# Nanobody variants against a Sphingomonadales zinc-ribbon protein

The site on this zinc-ribbon domain-containing protein from Sphingomonadales posed a mixed chemical problem: arginines, nonpolar side chains and exposed backbone lay close together across helices, strands and loops. All structures were computed, and every statement about binding came from a prediction rather than a measurement.

Target sequence: MSRYVDGIPVPTCVFEAAAWHQTVRIRCACGHTAFHDPHGLWWLCRCRHWDDGFRALVPRFYCTRCLASLRRKVRPASIDVAKASATIYLPMPPDRVWKSEIRRFRG

Starting nanobody: QLQLVESGGGLVQAGGSMRLSCAASGSISNYLMGWHRQAPGKQRELVAAIYDGATSYDDSVKGRFTISRDNTKNTVYLQMNSLKVEDTAVYYCARAVHFAVEWDYWGQGTQVTVSS

Computed backbone of the complex, before any changes:
């Protein structure tokens, strides 16, 4: 369920980010940052049967920089939306699946 | 679909050296790459990892094993020196997404057997 601030929808999950065309930003306290296209990220969540809410996603991820440099599984500091262009494109949902889900969401 | 194929395993005497290779069918740039091993009756364990020039190792192999990669050949290496019988295992190459909990692609494994 999206949240509204001053009448403007603010995505709280990956699906909403995709529906509102917002880039998903994942950040680690170490400074490592990833800018995801939301559609591929959503599809990953769907395939893995994960809750795609941003808070629910935090424990699903570890910073790969910290794992490689420190051998520590460090969870992201945050997952949210950003205006920046996506630079990471995970495999996309089949077109028919996405159209069915967005149609259901918008009614 | 990305494929990872390990090679270079075999039989080696304790104290010897061996180099494993992991050839990827696609780009490994900007991904975490790791070598894992599974000894008989034990759980699979991460041995070494490499991402963006950073490397790390399990304490049991530090100073003896070196992970490296050649992005132009889409290949990851594990140089294993001063091998011990306890290093006997099937060694697996794997890749993980940029922020990930789990490894999303695995090779078939290559057997390393260290005899005394």
């Amino acid at each position: 369920m999206s949240r509204y601030v001053d009448g403007i929808p603010v995505p709280t999950c990956v699906f909403e980010a995709a529906a509102w065309h917002q880039t998903v930003r994942i950040r680690c306290a170490c400074g490592h940052t990833a800018f995801h296209d939301p559609h591929g990220l959503w599809w990953l969540c769907r395939c893995r049967h994960w809750d795609d809410g941003f808070r629910a996603l935090v424990p699903r991820f570890y910073c790969t920089r910290c794992l490689a440099s420190l051998r520590r599984k460090v969870r992201p500091a945050s997952i949210d939306v950003a205006k920046a262009s996506a630079t990471i494109y995970l495999p996309m949902p089949p077109d028919r699946v996405w159209k069915s889900e967005i149609r259901r969401f918008r009614g | 679909q990305l494929q990872l194929v390990e090679s270079g395993g075999g039989l080696v005497q304790a104290g010897g050296s061996m180099r494993l290779s992991c050839a990827a069918s696609g780009s490994i740039s900007n991904y975490l790459m790791g070598w894992h091993r599974q000894a008989p009756g034990k759980q699979r364990e991460l041995v070494a990892a490499i991402y963006d020039g950073a490397t790390s190792y399990d304490d049991s192999v530090k100073g003896r094993f070196t992970i490296s990669r050649d992005n132009t050949k889409n290949t990851v290496y594990l140089q294993m020196n001063s091998l011990k019988v306890e290093d006997t295992a099937v060694y697996y190459c794997a890749r993980a997404v940029h922020f990930a909990v789990e490894w999303d692609y695995w090779g078939q494994g290559t057997q390393v057997t260290v005899s005394s």

Numbering ran sequentially along each chain, without an antibody scheme. At the start, the binder's CDR1 and CDR2 met the target's helical stretch from T64 to S69, while CDR3 reached the strands and the loop around target Y62. Each trial mutated the best design so far, called the reference.

1. F99→L + V101→D scored about level with the reference and was not kept. F99 had lain against the target's strands and loops, whereas L99 touched target L44 and W50. Position 101 traded packing on target R60 and F61 for a salt bridge with K73. The new contacts may have offset those lost.

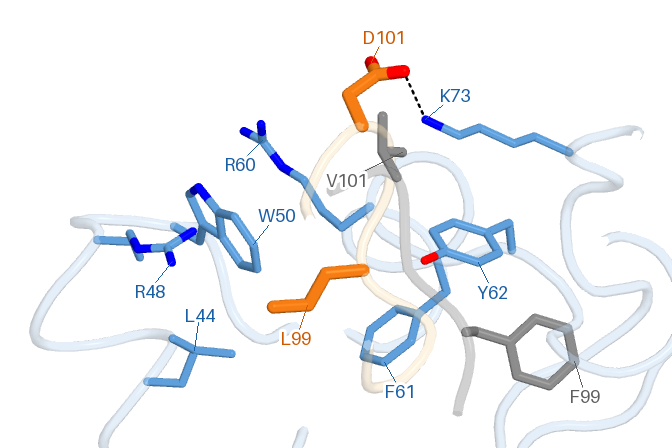
F99→L + V101→D near target L44, W50, F61 and K73, with the old binder laid onto the new pose (old side chains gray, new orange, target blue). Dashes in these pictures mark polar contacts in a single prediction; the text goes by what most predictions agree on, which may be fewer bonds.

2. L32→D lowered predicted affinity. This CDR1 leucine had rested on target T64, L67 and A68, and the variant could not be placed reliably. Burying a charge against that largely nonpolar patch was probably costly.

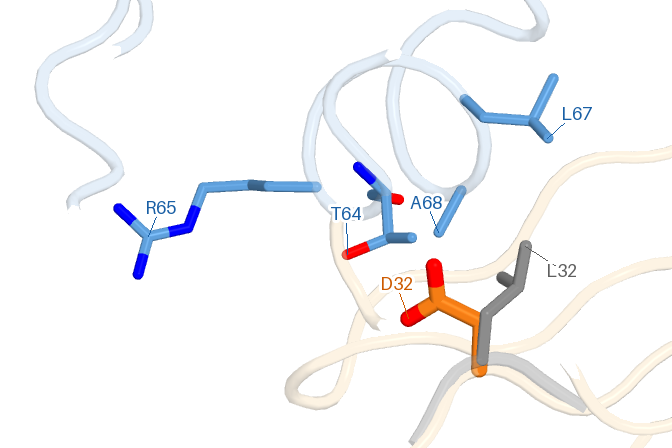
L32→D laid onto the earlier pose, beside target T64, L67 and A68.

3. With L32→I + Y51→F, computed binding went down. L32 had touched the target helix, and Y51 in CDR2 had met target H32 and R65. No dependable pose emerged, and this trial could not separate altered branching from loss of the hydroxyl.

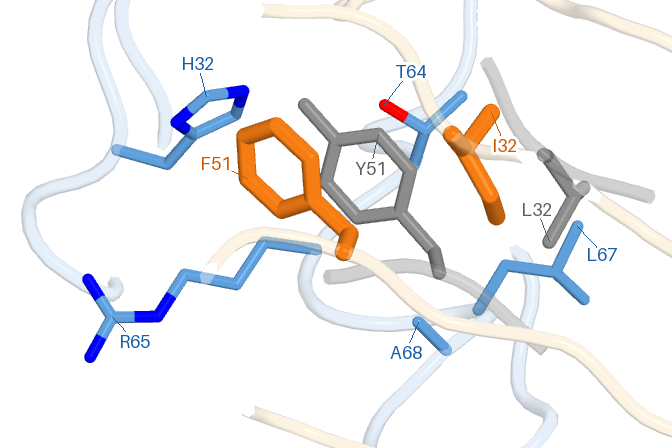
L32→I + Y51→F with target H32, T64, R65 and L67.

4. A54→Y + E102→D scored above the reference and replaced it. In CDR2, tyrosine kept alanine's contacts with target A68 and S69 and also reached R65. In CDR3, the shorter acid lost the salt bridge to target R48. Broader helix coverage plausibly explained the gain, although neither mutation was tested alone.

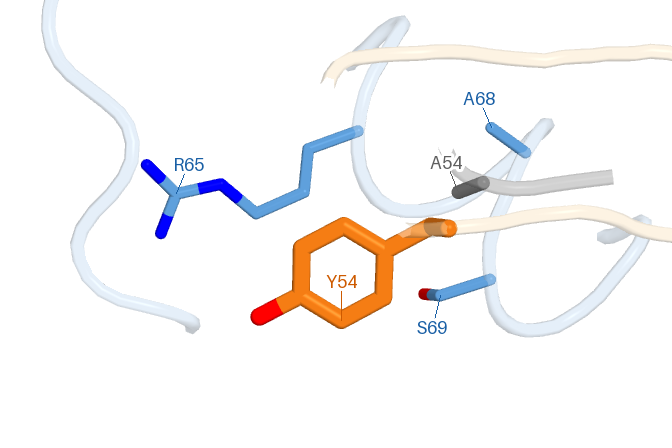
A54→Y beside target R65, A68 and S69.

5. I50→V + H98→W weakened the modelled interaction. Either residue at position 50 only grazed target A68. In CDR3, tryptophan packed against target H32, T33, A34 and I88 but lacked histidine's hydrogen bonds to H32 and T64, suggesting that its bulk had shifted the loop.

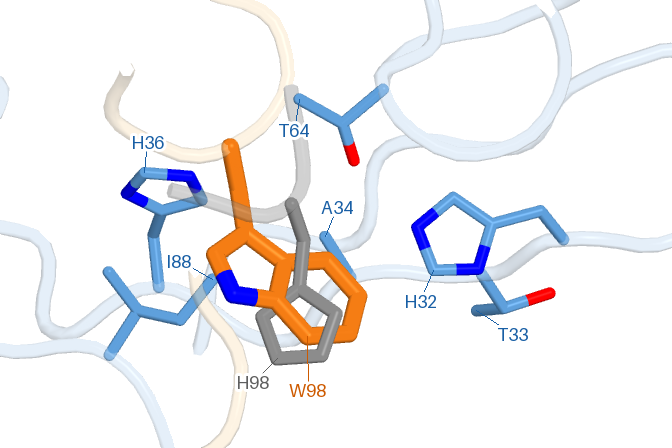
H98→W among target H32, A34, T64 and I88.

6. S56→A sent computed binding sharply down. The CDR2 serine had hydrogen-bonded to the backbone of target L67 and A68, which alanine's side chain cannot do. The variant had no trustworthy pose, consistent with the hydroxyl serving as an anchor.

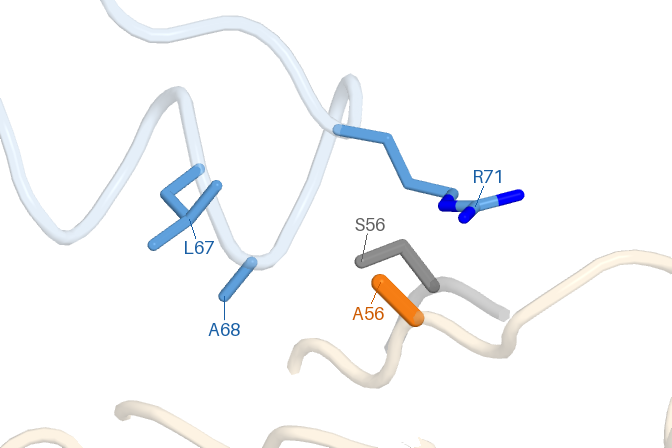
S56→A near target L67, A68 and R71.

7. H98→S raised predicted affinity and was carried forward. Serine preserved a hydrogen bond to target H32, the backbone bonds to T64 and contact with I88. Binder T55 gained a backbone bond to target A68, and binder Y51 reached T64, although F99 left target F61. The smaller polar residue may have let the loops settle better.

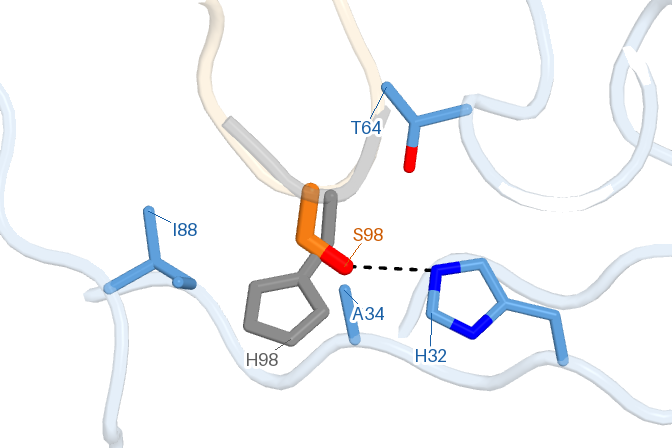
H98→S with target H32, A34, T64 and I88.

8. L32→F + D102→E scored far below the reference. In that reference, L32 touched target T64 and D102 now formed a salt bridge with target R48. The variant's placement was uncertain. Crowding by the ring was possible, but the longer acid could also have contributed.

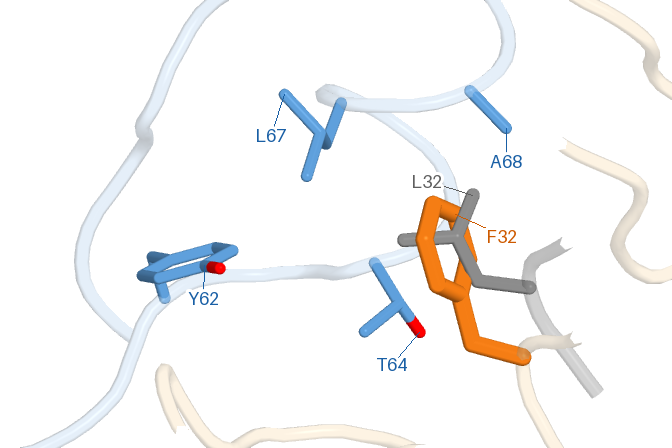
L32→F beside target Y62, T64, L67 and A68.

9. L32→F + S98→M made the modelled interaction much weaker. Both original residues had contacted target T64, and no reliable pose was found for their replacements. The larger side chains may have crowded that region, and methionine lacked the hydroxyl that had bonded to target H32.

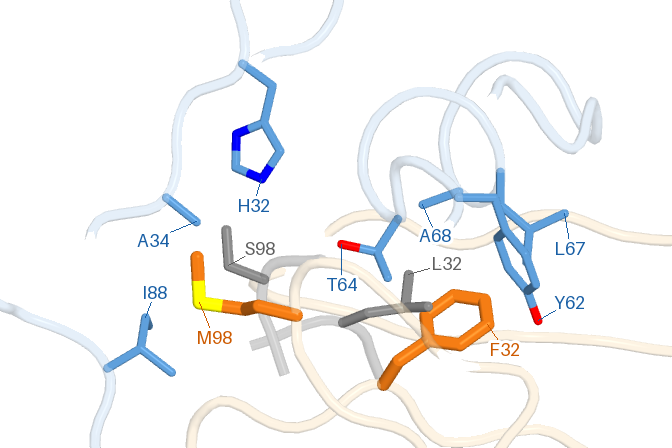
L32→F + S98→M near target H32, T64, L67 and I88.

10. Predicted affinity was far lower with V97→I + D102→E. Yet these CDR3 positions still packed against target L90 and paired with target R48, respectively, and binder F99 regained target F61. The contacts did not explain the drop.

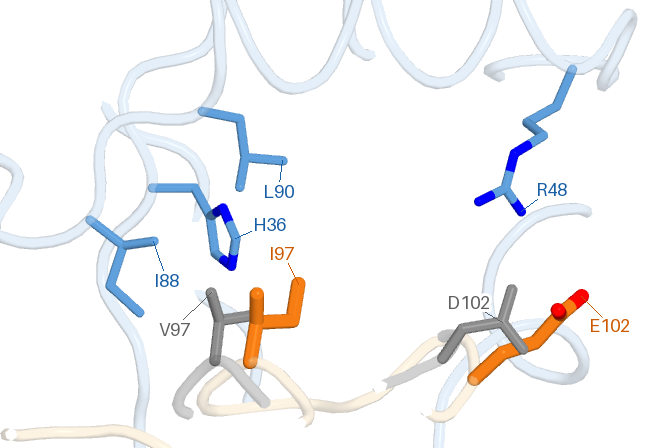
V97→I + D102→E with target H36, R48, I88 and L90.

11. After L32→Y + V97→Q, computed binding fell steeply. Tyrosine extended its packing beyond target T64 to L67 and A68, while glutamine kept target L90 and added a backbone bond to T64. However, binder framework residue L46 lost its contacts with target L67 and R71. The added bulk may have shifted the nanobody's seating.

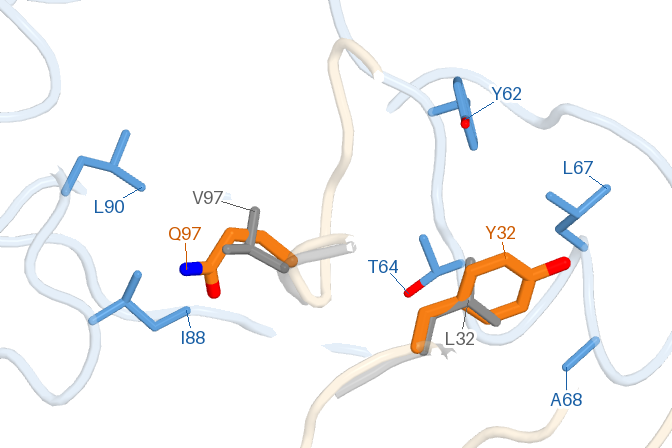
L32→Y + V97→Q among target T64, L67, A68 and L90.

12. Y51→F left predicted affinity essentially unchanged, and the reference stood. The ring still met target H32, T64 and R65, although binder S56 lost some packing and D102 its salt bridge. The hydroxyl appeared dispensable, pointing tentatively to L32→I as the liability in trial 3.

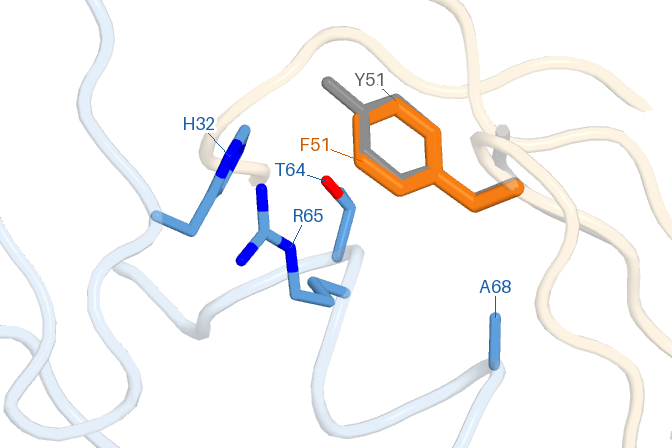
Y51→F beside target H32, T64 and R65.

13. Y51→V scored below the reference. Valine touched only target A68, giving up H32, T64 and R65, and binder T55 and S98 lost hydrogen bonds. It was probably too short to replace the ring, despite a new salt bridge between binder D52 and target R65.

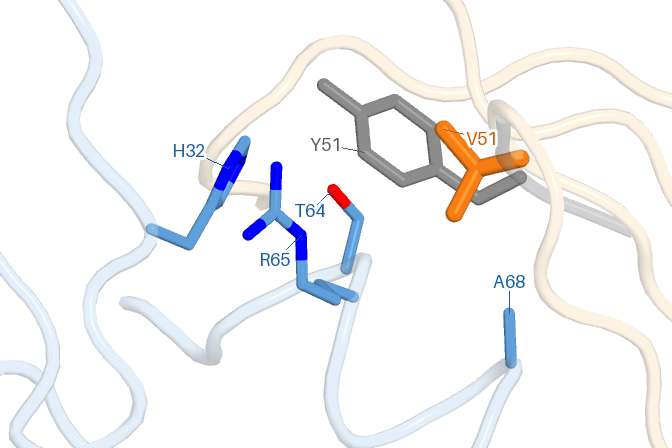
Y51→V near target H32, T64, R65 and A68.

14. With S56→F + V101→N, the modelled interaction became far weaker. Phenylalanine lay against target A68 and R71 without serine's hydrogen bonds. Asparagine retained target W50 but lost F61, and binder L46 again disengaged. The result resembled trial 6, though either mutation could have contributed.

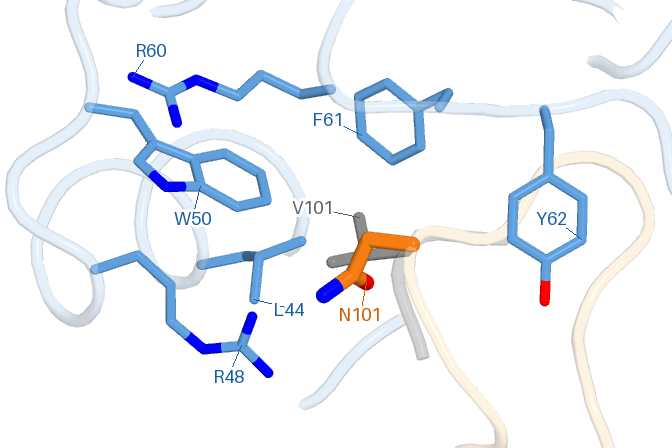
V101→N with target W50, R60, F61 and Y62.

15. Y51→E increased computed binding, and the variant became the reference. Glutamate gave up the ring's contact with target H32 but kept T64 and R65, adding hydrogen bonds to T64 and the R65 backbone and a salt bridge with R65. Binder D52 also paired with that arginine. Glutamate apparently combined sufficient reach with complementary charge.

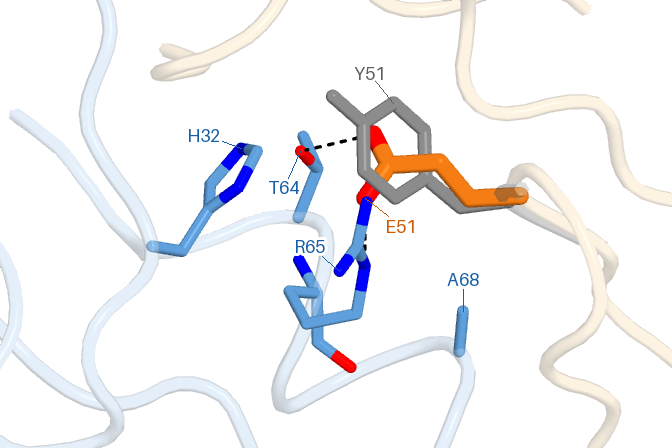
Y51→E beside target H32, T64 and R65.

16. L32→D scored far below the new reference. Leucine had covered target T64 and A68, and the aspartate variant again had no credible placement. Acidic side chains thus seemed to suit target R65 but not this neighbouring patch.

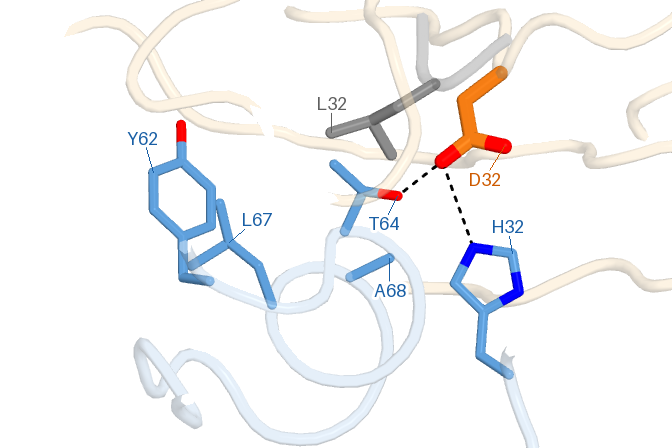
L32→D near target Y62, T64, L67 and A68.

The best design came from trial 15 and carried Y51→E + A54→Y + H98→S + E102→D. Its predicted affinity was far higher than the start's, and its interface was modelled with confidence.

Final nanobody: QLQLVESGGGLVQAGGSMRLSCAASGSISNYLMGWHRQAPGKQRELVAAIEDGYTSYDDSVKGRFTISRDNTKNTVYLQMNSLKVEDTAVYYCARAVSFAVDWDYWGQGTQVTVSS

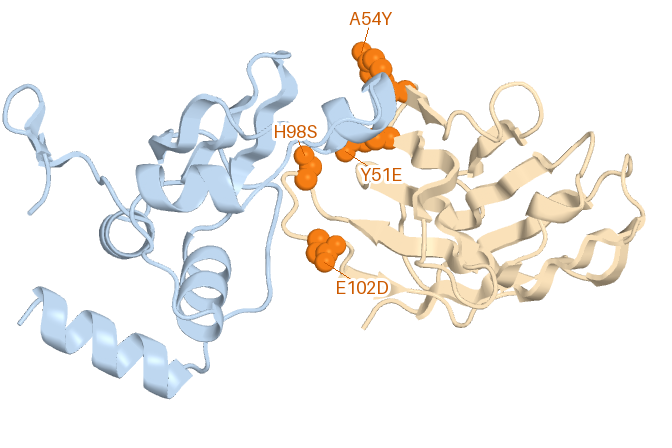
The final complex, with the target pale blue, the binder pale orange and side chains differing from the start as orange spheres.

Along the target helix, the predictions favored leucine at binder position 32, serine at 56 to bond with exposed backbone, and acids at 51 and 52 around target R65. Tyrosine at 54 and aspartate at 102 were favored as a pair. In CDR3, small, polar S98 suited target H32 and T64. Binder F99 packed broadly across the strands, though it was replaceable in one paired trial, and valines at 97 and 101 supplied nonpolar contacts. The predictions argued against aspartate at 32, valine at 51 and removing the hydroxyl at 56. Less directly, paired mutations warned against bulky residues at 32 or 98 and longer ones at 97, even where they added contacts.